Engineer: The target is a YbhB/YbcL family Raf kinase inhibitor-like protein.

Target sequence: MSFELKSSAFGEGQNIPKKYSCEGSDSSPDFSWGQPPAGTQEFVLIADDPDAPAGTWVHWVLYGIPGERRSLPEGISKGDQVSDGGVQGKNSFGFNGYGGPCPPHGKPHRYFFKLYALSKHLQATSPGMSKEQLLAAIQGAVLGETQLMGTFAR

Starting minibinder sequence: SLAADLRRALREEGEPAPPRVFKRFLRDKAAEIRRHGISDAELDDFLRFFEKRSAGPKEVDLSAALEFFLSFMGVQ

All structures and binding outcomes here are computed predictions, not measurements.

In the first trial, does the binder with p.Phe68Leu retain, exceed or fall short of the starting design's binding?

Analyst: It is predicted to fall short. The binder's Phe68, on helix 4, rests against the target's Trp57, Phe93 and Cys102. The leucine variant cannot be placed reliably, so lost aromatic packing is only a plausible explanation.

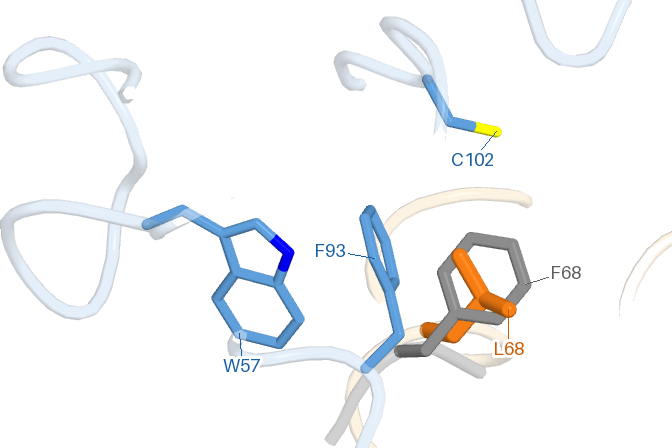
The change p.Phe68Leu, with the old side chain gray, the new one orange, and target Trp57, Phe93 and Cys102 blue. Throughout, dashed lines are the polar contacts of just the one model drawn; a bond that most other predictions lack is treated as absent in the text.

Engineer: If the binder carried p.Phe68Lys, would binding get stronger?

Analyst: No, it is predicted to weaken greatly. Again the pose is uncertain, but a charged side chain probably suits this nonpolar patch poorly. The starting design stays.

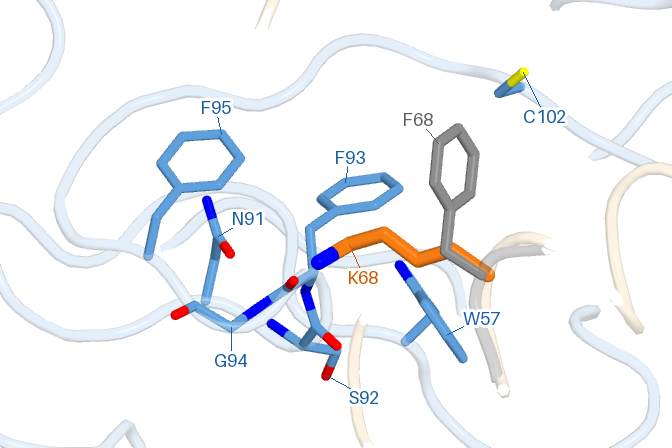
The p.Phe68Lys variant laid onto the earlier pose, near target residues including Trp57, Phe93, Phe95 and Cys102.

Engineer: True or false: p.Ser54Tyr, on helix 3, would outperform the starting design.

Analyst: True, in the prediction. Serine has no consistent target contact, whereas tyrosine lies against the target's Phe93 and Phe95 and hydrogen-bonds to the Phe93 backbone. That seems to outweigh contacts lost by the binder's Phe49 and Asp61. Tyr54 is carried forward.

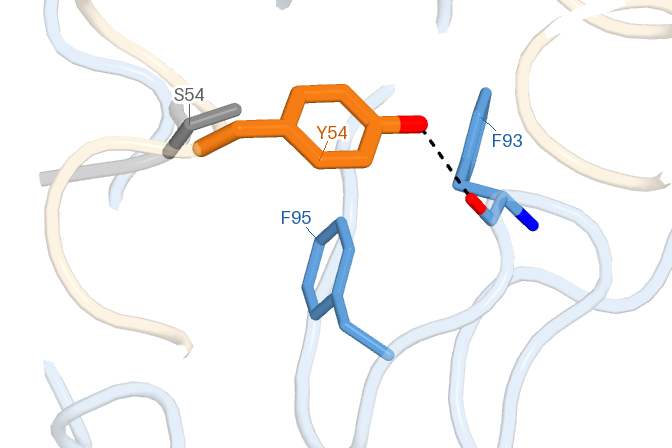
The change p.Ser54Tyr beside target Phe93 and Phe95.

Engineer: What is the verdict on p.Ser71Phe, on helix 4?

Analyst: Neutral; predicted binding is about flat. Serine only grazes the target's Pro104, while phenylalanine reaches Ala52, Pro53, Trp57, Cys102, Pro103, Pro104 and His109. The contacts don't explain why so much packing brings no gain, and the change is not kept.

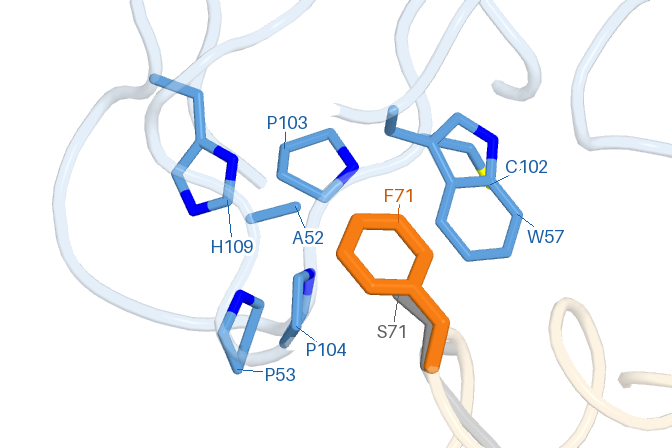
The change p.Ser71Phe among target Ala52, Pro53, Trp57, Cys102, Pro103, Pro104 and His109.

Engineer: Does p.Ser71His retain, exceed or fall short of the binding of the best design so far?

Analyst: It is predicted to exceed it. Histidine meets the target's Trp57 and hydrogen-bonds to the Cys102 backbone. Elsewhere, the binder's Gln76 gains a hydrogen bond to the backbone of target Pro53, while binder Pro57, Val60 and Asp61 lose contacts, so the benefit may not be purely local. His71 is kept.

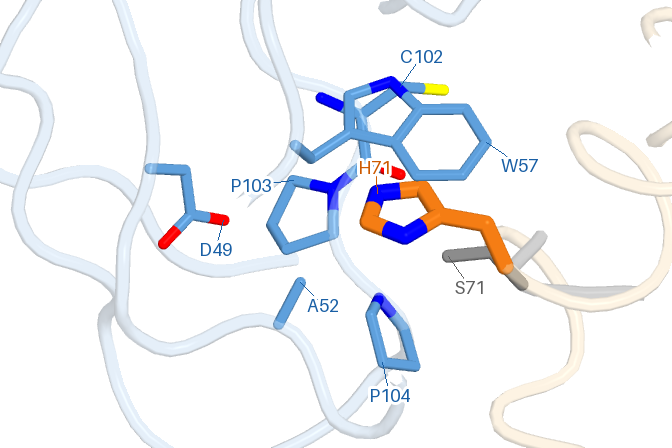
The change p.Ser71His near target residues including Trp57, Cys102 and Pro104.

Engineer: Would p.Phe72Glu, next along helix 4, strengthen binding?

Analyst: No, computed binding drops sharply. Phenylalanine lies against the target's Cys102 and Arg154, with its backbone hydrogen-bonded to that arginine. Glutamate trades all this for a salt bridge to Arg154, apparently a poor exchange, though other contacts also shift. Phe72 stays.

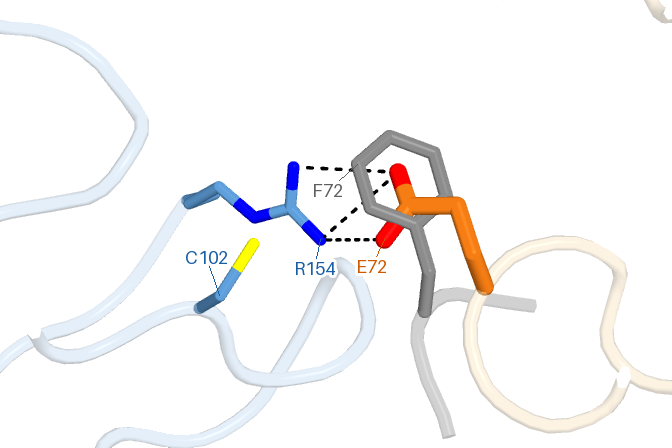
The change p.Phe72Glu beside target Cys102 and Arg154.

Engineer: True or false: p.His71Ile would outperform the best design so far.

Analyst: False, it is expected to underperform. Isoleucine touches the target's Trp57 and Pro104, but its side chain cannot hydrogen-bond to Cys102. The binder's Gln76 also loses its hydrogen bond, while its Pro57, Val60 and Asp61 regain contacts, so no single cause stands out. His71 stays.

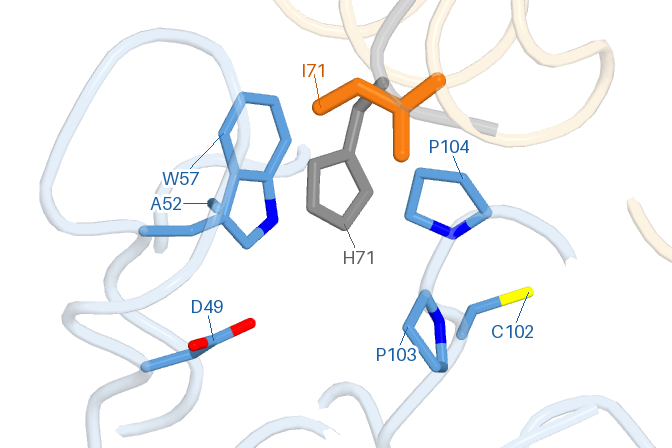
The change p.His71Ile near target residues including Trp57, Cys102 and Pro104.

Engineer: What verdict would you give p.Pro57Met, in the loop after helix 3?

Analyst: Favourable; modelled binding goes up. In the best design so far, proline has no dependable target contact. Methionine reaches the target's Phe95, probably because a long, flexible, nonpolar side chain can settle against the ring. Met57 is carried forward.

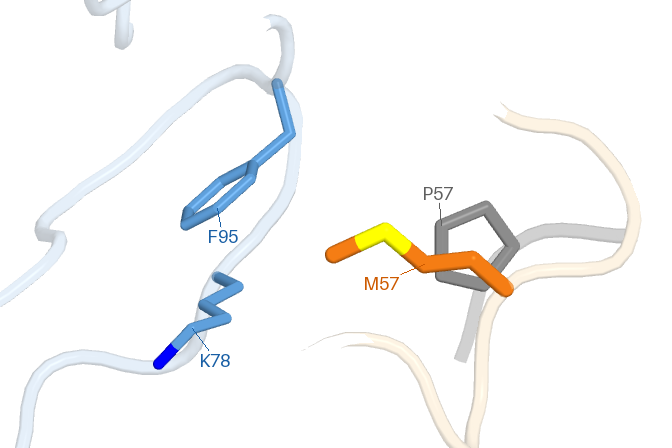
The change p.Pro57Met with target Lys78 and Phe95.

Engineer: Does p.Phe72Asp match, exceed or fall short of that design?

Analyst: Its predicted binding falls short. Aspartate keeps the backbone hydrogen bond to the target's Arg154 and adds a salt bridge, but gives up the ring's packing. The binder's Arg53 also loses its hydrogen bond to target Gly100. Charge pairing again seems unable to replace the ring.

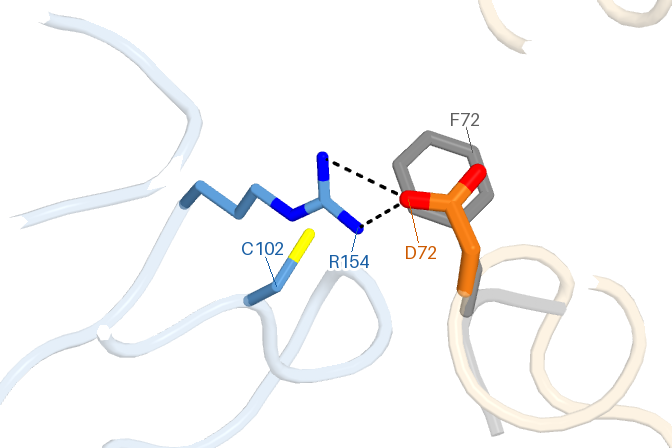
The change p.Phe72Asp beside target Cys102 and Arg154.

Engineer: If the binder carried p.Arg35Glu, on helix 2, would binding get stronger?

Analyst: No, it is predicted to stay about the same. Neither side chain engages the target consistently, which probably explains why reversing the charge matters little. Arg35 remains.

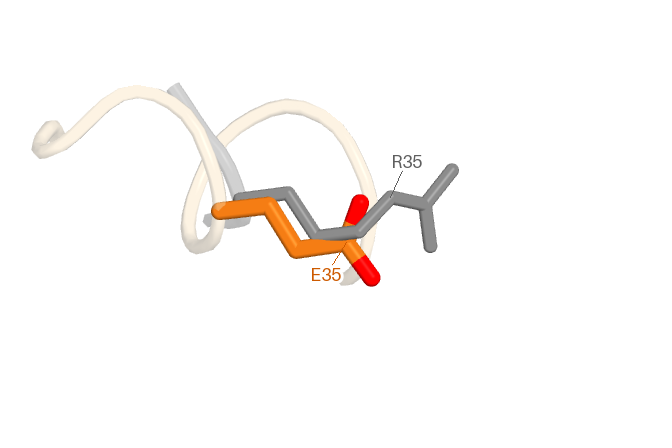
The change p.Arg35Glu, with no target residue close enough to draw.

Engineer: True or false: p.Phe72Leu would outperform the best design so far.

Analyst: False, its computed binding is weaker. Leucine still touches the target's Cys102 and Arg154, but the backbone hydrogen bond to Arg154 disappears. Being nonpolar seems insufficient: of the residues tried here, only phenylalanine provides both the packing and that bond, and it stays.

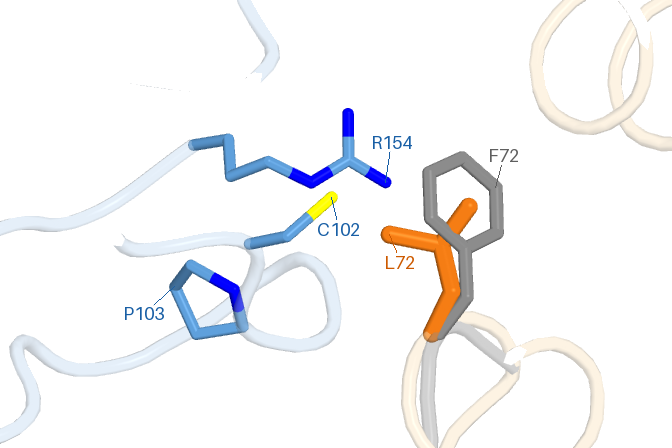
The change p.Phe72Leu with target Cys102, Pro103 and Arg154.

Engineer: What is the verdict on p.Glu67Arg, on helix 4?

Analyst: Neutral; predicted binding hardly moves. Both side chains lean on the target's Trp57, suggesting that their carbon stems matter more than their charge. Glu67 remains.

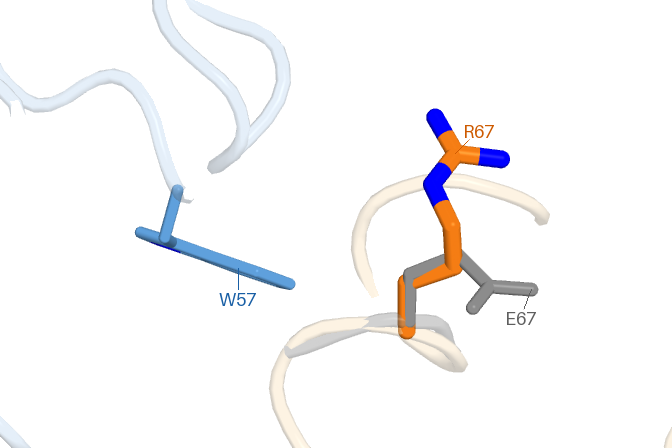
The change p.Glu67Arg beside target Trp57.

Engineer: Does p.Phe49Val, on helix 3, retain, exceed or fall short of the binding of the best design so far?

Analyst: It exceeds it in the prediction. Phenylalanine touches the target's Cys22 and Glu23, and valine only Cys22. A bulky nonpolar ring may fit poorly beside the acidic Glu23. The binder's His71 also regains its hydrogen bond to target Cys102, though that bond comes and goes between models. Val49 is kept.

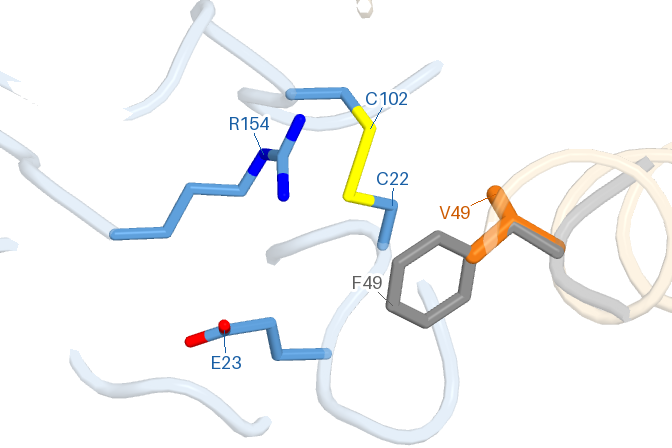
The change p.Phe49Val with target Cys22, Glu23, Cys102 and Arg154.

Engineer: Would p.Val49His make binding stronger?

Analyst: No, modelled binding stays about level. Histidine keeps the contact with the target's Cys22 and hydrogen-bonds to Glu23, while the binder's Lys52 gains a bond to the Cys22 backbone. The new bonds may merely repay the cost of displacing water. Val49 stays.

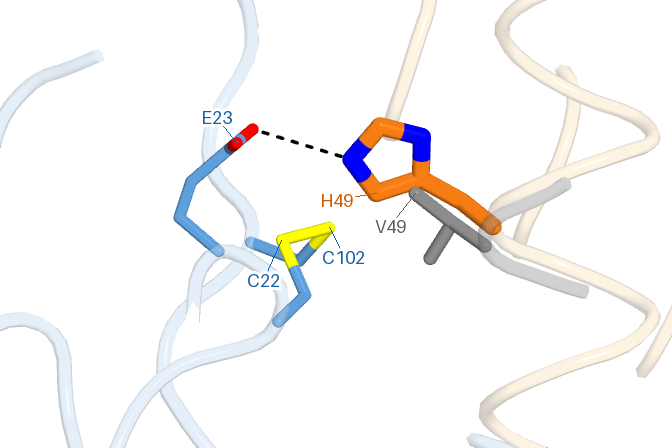
The change p.Val49His with target Cys22, Glu23 and Cys102.

Engineer: True or false: p.Phe68Asp would outperform the best design so far.

Analyst: False, it is predicted to underperform. Aspartate still touches the target's Phe93 but loses Trp57 and Cys102, and the binder's His71 loses its hydrogen bond. Together with the leucine and lysine trials, this suggests that the patch prefers a large aromatic side chain. Phe68 stays.

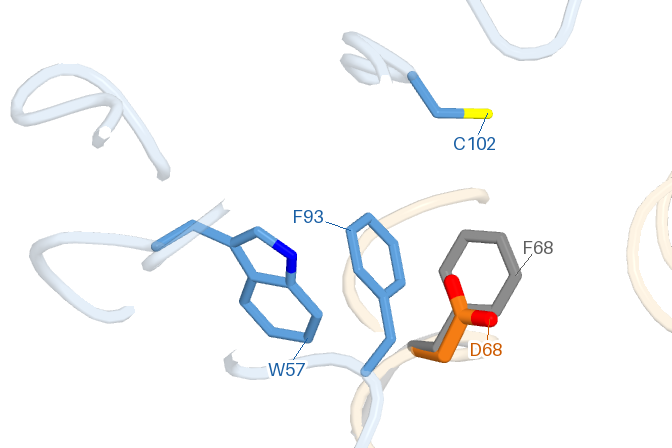
The change p.Phe68Asp among target Trp57, Phe93 and Cys102.

Engineer: What verdict would you give p.His71Val?

Analyst: Neutral; computed binding is roughly unchanged. Valine keeps the contact with the target's Trp57 but loses Ala52 and the hydrogen bond to Cys102, while the binder's Arg53 gains packing against target Gly100. That hydrogen bond therefore seems dispensable. The contacts don't explain why valine holds level when isoleucine, in an earlier design, does not. His71 remains.

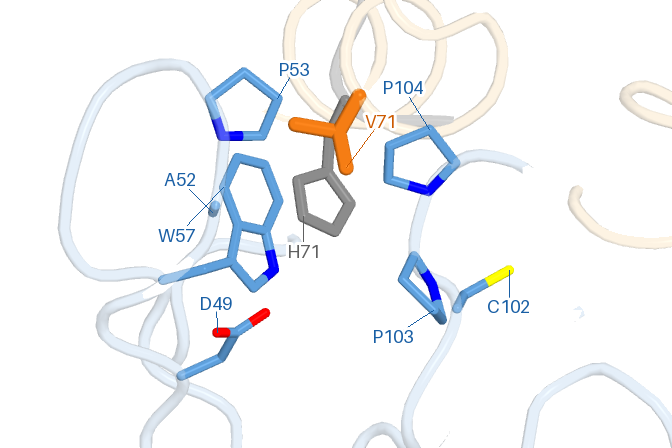
The change p.His71Val near target residues including Ala52, Trp57 and Cys102.

Engineer: Which design is best overall?

Analyst: The one carrying p.Phe49Val + p.Ser54Tyr + p.Pro57Met + p.Ser71His. It is predicted to bind far better than the starting design, and its interface is modelled with confidence.

Its sequence: SLAADLRRALREEGEPAPPRVFKRFLRDKAAEIRRHGISDAELDDFLRVFEKRYAGMKEVDLSAALEFFLHFMGVQ

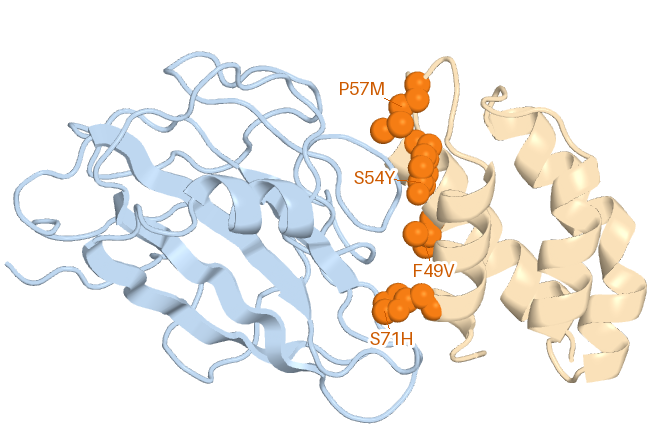
The whole final complex, with the target pale blue, the binder pale orange and the side chains that differ from the start as orange spheres.

Engineer: What does this target want from a binder?

Analyst: The predictions favour aromatic side chains at the heart of the interface: binder Phe68 against target Trp57, Phe93 and Cys102; binder Phe72 against target Cys102 and Arg154; and binder Tyr54 against target Phe93 and Phe95.

Around these, they favour a flexible nonpolar methionine at binder position 57, and something smaller than phenylalanine, valine or histidine, at 49. At 71, histidine or valine does well against the target's Trp57. The binder's Arg53 forms a salt bridge with target Asp26, and its Lys52 hydrogen-bonds to the backbone of target Gly24, though no trial tests either. Charge reversal at binder positions 35 and 67 makes little predicted difference.

The predictions argue against isoleucine at 71 and, above all, against replacing Phe68 or Phe72 with leucine or a charged residue, even where a salt bridge results.